# Recognition of a VapC45 PIN-like domain by a minibinder

The target was a bacterial VapC45 PIN-like domain-containing protein.

Target sequence: MSAASFTSTPRRQSYTFFVDRDLGRKIVPQALRDAGAQVEIHDDHFPQGALDAEWLPEVGRRGWVLVTKDREIRYRAAEREALLNAGVRAFVLRTRGLSGPDNAQILVRALPRMVRFCIGNPPPFIAAVLPSGGVTMLFRESRRRRRRRRAPRS

Starting binder sequence: MRELRRVSAREMRRRLREALRAAYGRDPSPEVAERVLDEMDEMGILASQIFTEEELEGIMDYYARRYLR

Predicted starting complex, target first:
Amino acid sequence: MSAASFTSTPRRQSYTFFVDRDLGRKIVPQALRDAGAQVEIHDDHFPQGALDAEWLPEVGRRGWVLVTKDREIRYRAAEREALLNAGVRAFVLRTRGLSGPDNAQILVRALPRMVRFCIGNPPPFIAAVLPSGGVTMLFRESRRRRRRRRAPRS
Amino acid sequence: MRELRRVSAREMRRRLREALRAAYGRDPSPEVAERVLDEMDEMGILASQIFTEEELEGIMDYYARRYLR
């Protein structure tokens, strides 16, 4: 397509970002869309009372990239395992007490890095978006945990 | 809860060098070290940041193993 040839580098993969309720329904999703991202929001697809166990597997199946600030995923092993077992790529925004517009600005700054991180890392993973807009790995399956699953106990 | 701490850019580089040496069993080549530092800089994580020790270990493991064969 001739219009696509005006951009610097062709991008073969386009990721859909799924914005969790924790980040709100208006400011963050719109800012990401204005920056060129494809965005879905929780309430368009799931009942407001849906449990993580109900929607996480569907997000993983659709190949959507979760964006959230739900700190339970970072601190609770069960929540972390649920995300990883669902096959989800997740970015957790590490901010405290910031406004919706401030969080949106950080995520827009991070957006190119999030895309590059997805290209370089297959699901599942949990990564952080730092207040600076930096992006880094937090969790994925460990070598020790993987060995215990492979090694028979007998 | 893990304790958060401020980590300077100098400390990030020091920890990376140590992690690379541990992963390779020797000093890494200058080319590998520079490529990893460039990736970390592109991702915006070489400036002073706040991490738990567990997060730092995961970051260092991720980057130390980037080009290990």
């Amino acid at each position: 397509m001739s219009a696509a040839s005006f951009t610097s580098t062709p991008r073969r993969q386009s990721y859909t970002f799924f914005v969790d309720r924790d980040l709100g329904r208006k400011i963050v999703p719109q800012a990401l869309r204005d920056a060129g991202a494809q965005v879905e929001i929780h309430d368009d697809h799931f009942p407001q009372g849906a449990l993580d166990a109900e929607w996480l597997p569907e997000v993983g199946r659709r190949g959507w990239v979760l964006v959230t600030k739900d700190r339970e995923i970072r601190y609770r092993a069960a929540e972390r395992e649920a995300l990883l077992n669902a096959g989800v790529r997740a970015f957790v925004l590490r901010t405290r007490g910031l406004s919706g517009p401030d969080n949106a600005q950080i995520l827009v700054r991070a957006l190119p890095r999030m895309v590059r991180f997805c290209i370089g890392n297959p699901p599942p993973f949990i990564a952080a978006v730092l207040p600076s807009g930096g992006v880094t790995m937090l969790f994925r399956e460990s070598r020790r945990r993987r060995r215990r699953r492979r090694a028979p106990r007998s | 809860m893990r304790e958060l701490r401020r980590v300077s850019a100098r400390e990030m580089r020091r920890r990376l060098r140590e992690a690379l040496r541990a992963a390779y069993g020797r000093d890494p080549s200058p080319e590998v070290a520079e490529r990893v530092l460039d990736e970390m800089d592109e991702m915006g994580i070489l400036a002073s940041q706040i991490f738990t020790e567990e997060e730092l270990e995961g970051i260092m493991d991720y980057y130390a193993r980037r080009y290990l064969r």

All structures were computed, and the effect of each edit was inferred from a model of the interface rather than measured.

## The binder's third helix

The first mutant, G58->E + I59->M + Y63->W, altered the binder's third helix. I59 had packed on T136 in a target strand, while G58 and Y63 had no steady partner. (The binder ended at residue 69, so all higher numbers denote target residues.)

Against the target, the edits made for a better predicted binder, and this mutant became the reference, the best design so far and the basis for further edits. M59 stayed on T136, W63 hydrogen-bonded to it, E58 lay against F139, and the binder's I45 reached G134. Broader coverage of the strand probably helped, though no single edit could be credited.

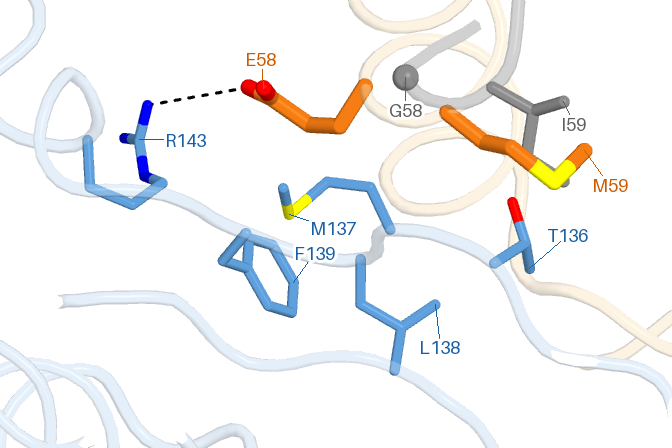
G58->E and I59->M near the target's T136 and F139, with old side chains gray, new ones orange and target residues blue. Throughout, dashed lines are the polar contacts of just the one model drawn; some don't hold up in repeat predictions, and the text doesn't count them.

E42->T + E54->Q + E55->D changed three binder glutamates. E42 had formed a salt bridge with R116 and a backbone hydrogen bond to R113. E54 had paired with R80 and touched F139, and E55 had paired with R94 and touched L138.

The combination was a predicted loss for binding. D55 kept its salt bridge but left L138, T42 merely rested on R116, and Q54 grazed R76. Removing negative charge from an arginine-rich surface was a plausible cost, as was the binder's lost packing on F117 and R140.

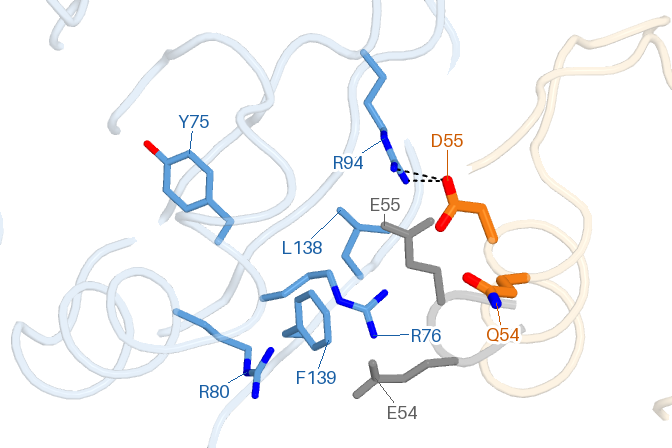
E55->D and E54->Q near the target's R80, R94, L138 and F139.

## The surface around the target's F117

M43->I altered the binder's second helix, where methionine had packed on R113, F117 and V135 and shared a backbone hydrogen bond with V135.

The change badly hurt predicted binding, and the model could no longer place the binder reliably. Isoleucine is also hydrophobic, but it branches near the backbone, so the site probably needed methionine's reach and flexibility.

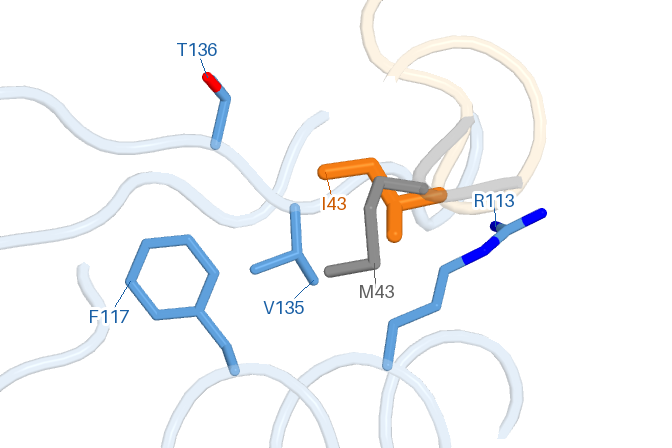
M43->I laid onto the reference pose, beside the target's R113, F117 and V135.

Y62->M replaced a tyrosine in the binder's third helix that had lain against F117, N121, M137 and R140 and hydrogen-bonded to N121.

Benchmarked against the reference, the mutant ranked far lower for predicted binding, with no dependable pose. Methionine offers neither a flat ring nor a hydroxyl, and either might have mattered on this partly polar patch.

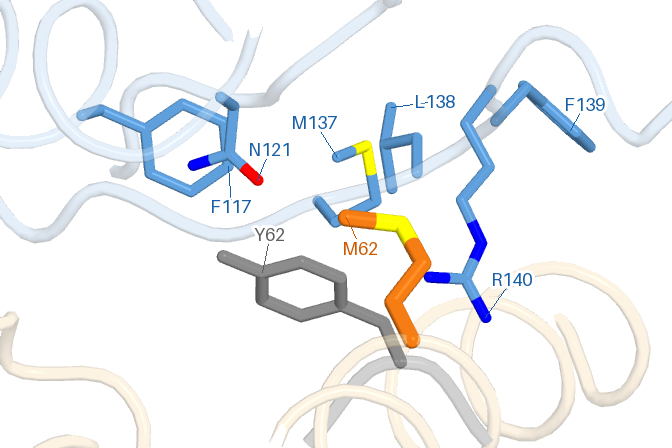
Y62->M laid onto the reference pose, beside the target's F117, N121, M137 and R140.

In M43->W + Q49->D + M59->D, the binder gave up the methionine lying between R113, F117 and V135, a strand glutamine resting on L130, and the methionine on T136.

These edits made for a much worse predicted binder, whose placement was uncertain. Tryptophan may have been too bulky, and the aspartates may have put charge where it could not be satisfied, but the effects could not be separated.

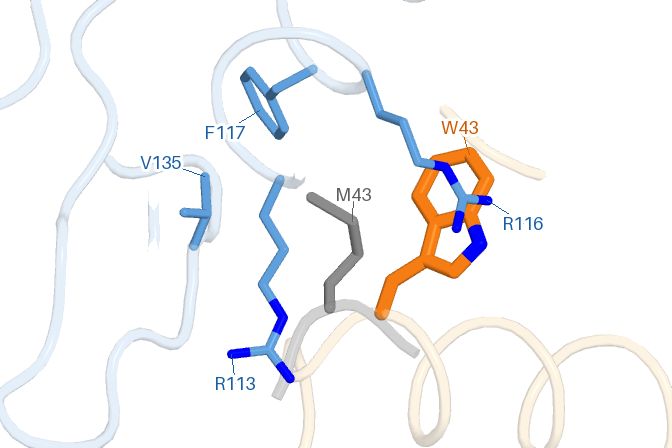
M43->W laid onto the reference pose, beside the target's R113, R116, F117 and V135.

E54->D + E55->K + Y62->K altered the binder glutamates paired with R80 and R94, along with the tyrosine spanning F117 and M137.

This was a large predicted loss for binding, and no convincing complex emerged. Lysines near the target's R94 and R140 would be expected to repel them, although losing Y62 had already proved costly by itself.

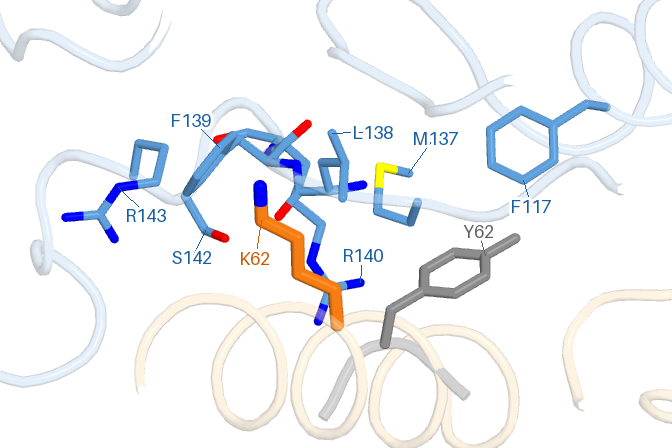
Y62->K laid onto the reference pose, beside the target's F117, M137 and R140.

## The target's T136 and R74

M59->Q exchanged the binder methionine packed on T136 for a polar side chain of similar length.

The change greatly helped predicted binding, and the mutant became the reference. Q59 still packed on T136 but also hydrogen-bonded to it and to the backbone of M137. The pose shifted, so that the binder's E54 and E58 formed salt bridges with R74, while Q49 left L130, E55 left L138 and Y62 left F117. The amide probably suited the strand's polar groups in this particular arrangement.

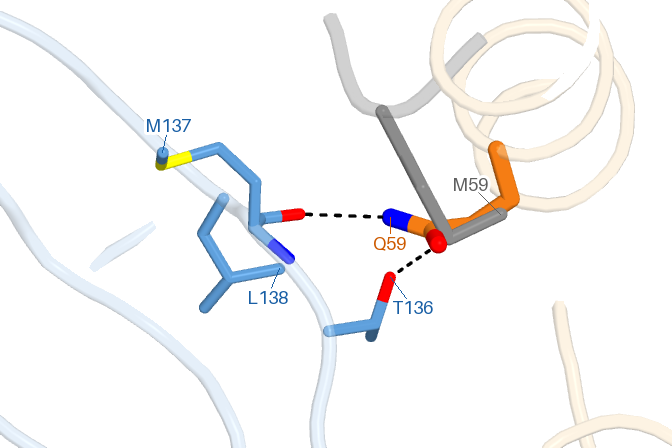
M59->Q beside the target's T136, M137 and L138.

E54->L removed a binder glutamate that both packed on the target's R74 and formed a salt bridge with it.

The mutant ranked about equally with the reference for predicted binding and was not carried forward. L54 still lay against R74. Arginine has a hydrocarbon stem as well as a charged tip, so packing may have sufficed, especially with the binder's E58 available to supply charge.

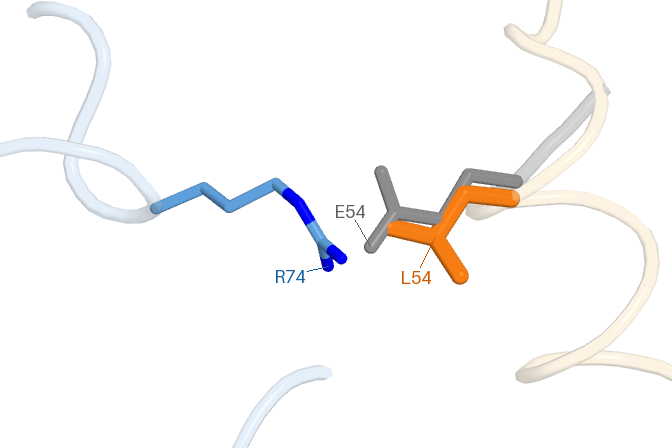
E54->L beside the target's R74.

R2->S + F51->W + Q59->M touched three separate parts of the binder. R2, in the N-terminal loop, had packed on Y75, F51, in a strand, had packed on L130, and Q59 had hydrogen-bonded to T136 and M137.

The edits made for a far worse predicted binder, with no trustworthy pose. Methionine could not reproduce the amide's hydrogen bonds, but the other edits might equally have been responsible.

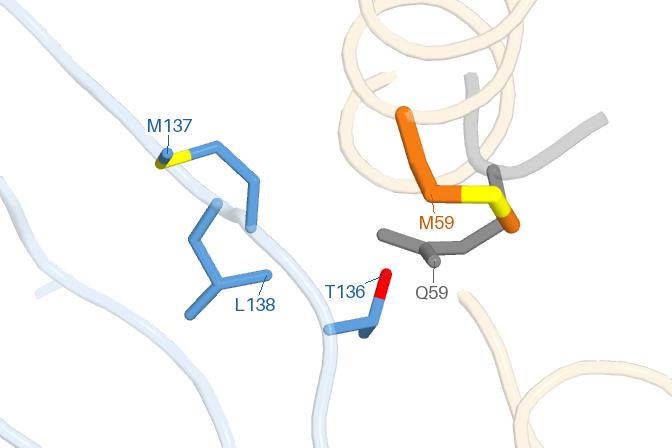
Q59->M beside the target's T136, M137 and L138.

Q59->I returned the binder's starting residue to the position that packed on T136 and hydrogen-bonded to T136 and the M137 backbone.

It was a large predicted loss for binding. I59 packed on L138 instead, the hydrogen bonds disappeared, and the binder's E54 parted from R74. A short, branched, nonpolar side chain apparently could not maintain this arrangement.

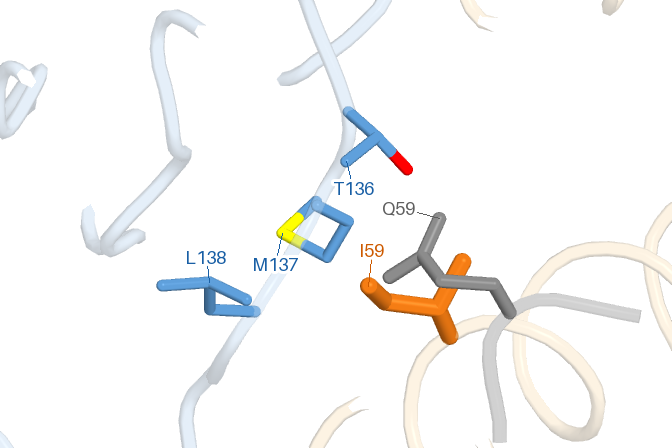
Q59->I beside the target's T136, M137 and L138.

## The binder's strand and neighboring loop

F51->W, now alone, enlarged the binder ring that rested on the target's L130.

The change sharply hurt predicted binding. W51 still packed on L130, and the only contact lost elsewhere was between the binder's I45 and G134. The larger ring may have fitted poorly among this reference's other side chains, but the contacts did little to explain so large a drop.

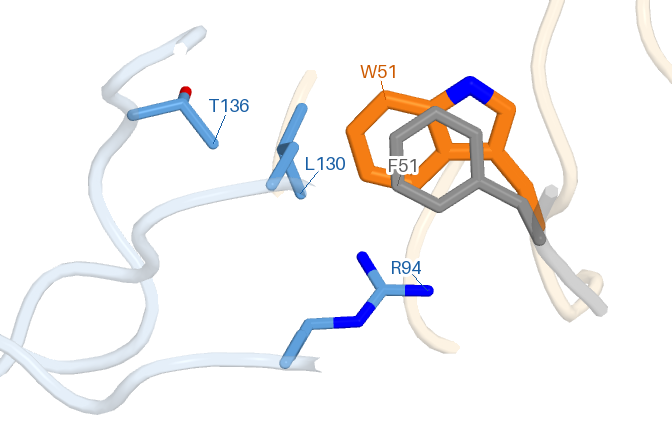
F51->W beside the target's R94, L130 and T136.

R2->S + F51->W + E58->G altered the binder residues that had packed on Y75, packed on L130 and formed a salt bridge with R74, respectively.

Compared with the reference, the mutant ranked far lower for predicted binding. W51 stayed on L130, but S2 and G58 found no lasting partners, and the binder's E54 lost R74 while I45 lost V135. A weaker hold on the R74–Y75 helix may have contributed, although F51->W alone had also caused a large drop.

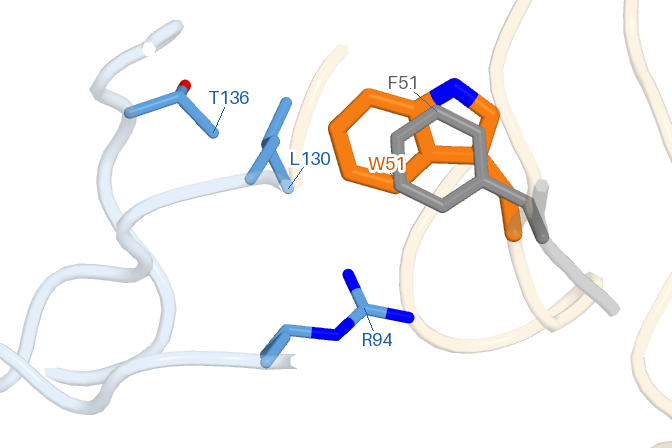
F51->W, from the triple mutant, near the target's R94, L130 and T136.

In Q49->N + E58->G + W63->Y, the binder's Q49 had hydrogen-bonded to S132 in a target loop, E58 had paired with R74, and W63 had hydrogen-bonded to T136.

Together they made for a much worse predicted binder that the model could not position with confidence. Each edit shortened, removed or relocated a polar group, so several links may have failed at once.

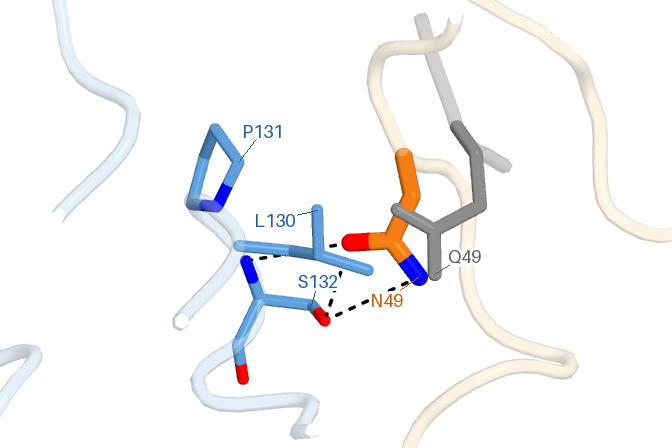
Q49->N beside the target's L130, P131 and S132.

R2->H + I45->V + E54->K changed the binder arginine on Y75, the loop isoleucine covering G134, V135 and T136, and the glutamate paired with R74.

The set was a large predicted loss for binding. H2 and K54 made no stable contacts, V45 only brushed T136, and the binder's M43 left R116. Valine was probably too short to cover the strand. Since leucine had been tolerated at 54, any harm from lysine more likely reflected repulsion or lost packing than the missing salt bridge.

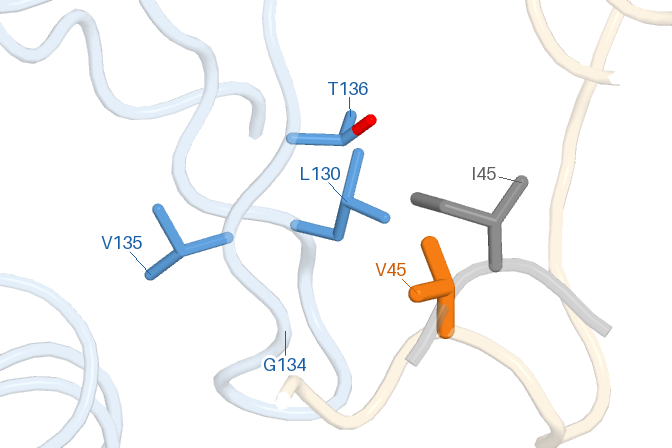
I45->V beside the target's G134, V135 and T136.

G44->F + I45->L + E55->S altered the same binder loop and the third helix. G44 had made a backbone hydrogen bond to S132, I45 had covered G134 through T136, and E55 had packed on R74 and paired with R94.

The changes severely hurt predicted binding and left the pose unresolved. Glycine permits backbone angles that phenylalanine resists, so the loop may have been distorted, while serine could not replace the salt bridge. Neither explanation was tested separately.

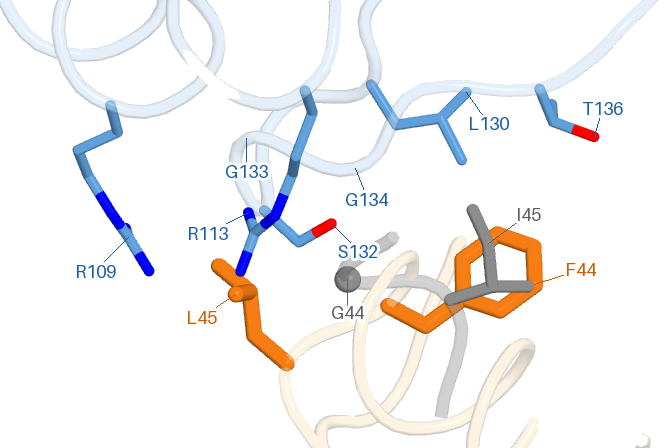
I45->L and G44->F laid onto the reference pose, beside the target's S132, G134 and T136.

## The surface from the target's R74 to F139

F51->W + E54->L + E58->G replaced the binder phenylalanine on L130 and both glutamates paired with R74.

Benchmarked against the reference, the mutant ranked higher for predicted binding and took its place. The pose shifted: L54 packed on F139, G58 lay close to M137 and L138, and W51 lightly touched R74, R94, L130, T136 and L138. The binder's L4 gained R74 and Y75 and M43 gained a backbone hydrogen bond to S132, while E42 left R113 and both E42 and M43 left R116.

Alone, F51->W had been predicted to be harmful and E54->L neutral, so the edits evidently depended on one another. Leucine and glycine may together have let the helix settle differently on the strand, making room for tryptophan.

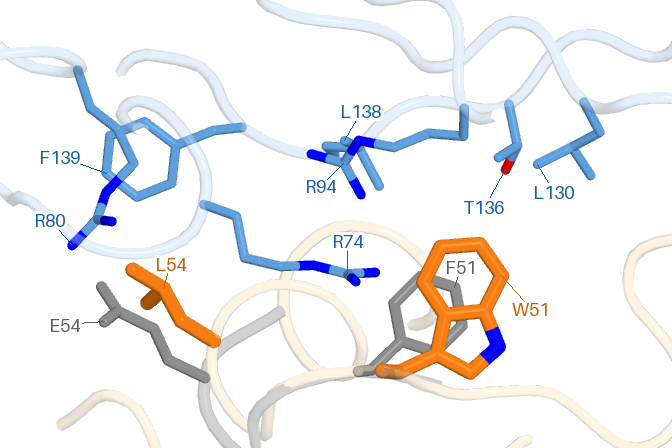
F51->W and E54->L, with the old binder laid onto the new pose, near the target's R74, L130, L138 and F139.

Q59->M was then made in this new setting, where the binder's glutamine packed on T136 and L138 and hydrogen-bonded to T136 but no longer to M137.

The edit made for a better predicted binder, which became the reference. M59 kept the packing on T136 and L138 without the hydrogen bond. This reversed the earlier preference for glutamine, probably because the shifted pose offered the amide less to bond with and more nonpolar surroundings.

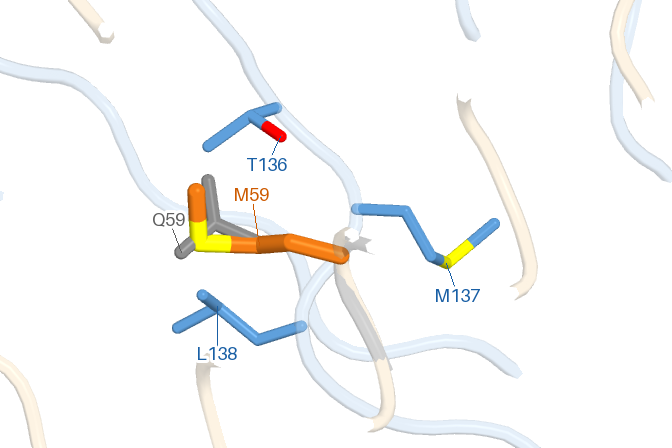
Q59->M near the target's T136, M137 and L138.

I50->V + L54->K + Y62->M changed a binder strand residue with a backbone hydrogen bond to R74, the leucine on F139, and the tyrosine on F117 and M137.

The combination was a large predicted loss for binding, and no reliable pose was found. Y62->M had been damaging alone in an earlier reference, and lysine would be expected to suit F139 and the nearby arginines poorly. The share due to valine was unknown.

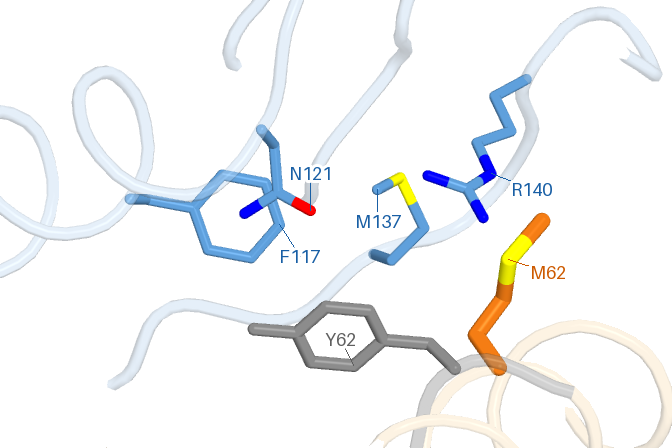
Y62->M beside the target's F117, N121, M137 and R140.

## The whole interface

The best design differed from the start by F51->W + I59->M + E54->L + Y63->W. It was predicted to bind far better than the starting design, with a confidently modelled interface.

Final binder sequence: MRELRRVSAREMRRRLREALRAAYGRDPSPEVAERVLDEMDEMGILASQIWTELELEGMMDYWARRYLR

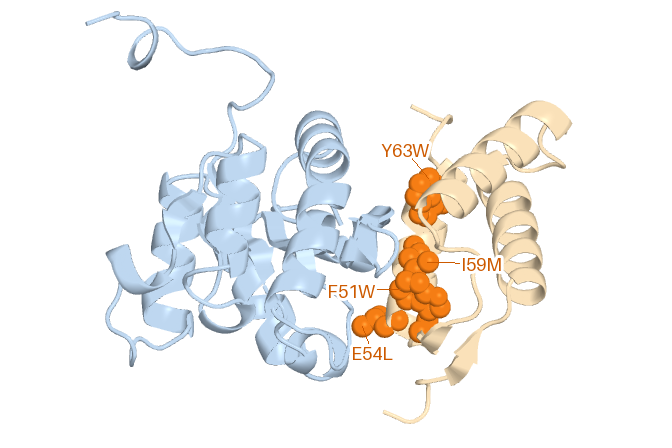
The final complex, with the target pale blue, the binder pale orange and side chains that differ from the start shown as orange spheres.

The predictions favored a binder that covered the target's strand from G134 to F139 with nonpolar side chains. The clearest preferences were for binder M43, long and flexible against R113 and V135, and Y62, aromatic against F117 and M137. I45 and W63 also met the strand at T136, and G44 was retained in the loop, though none was tested alone.

Around that core, the favored design answered the target's arginines with acids, pairing E55 with R74 and R94, and D61 with R140. The target's R74 also accepted packing from the binder's L4 and T52 and a hydrogen bond from the I50 backbone.

Other preferences depended on the pose. Binder position 59 favored a long, unbranched side chain: glutamine where it could bond to both T136 and the M137 backbone, and methionine where it lay on T136 and L138. Tryptophan at 51, on L130, was favored only alongside L54 and G58.

The predictions argued against isoleucine at 43, loss of the ring at 62, and isoleucine in place of a hydrogen-bonding Q59. On the weaker evidence of combined edits, they also disfavored lysines facing this arginine-rich surface and shorter side chains at 45 or 55.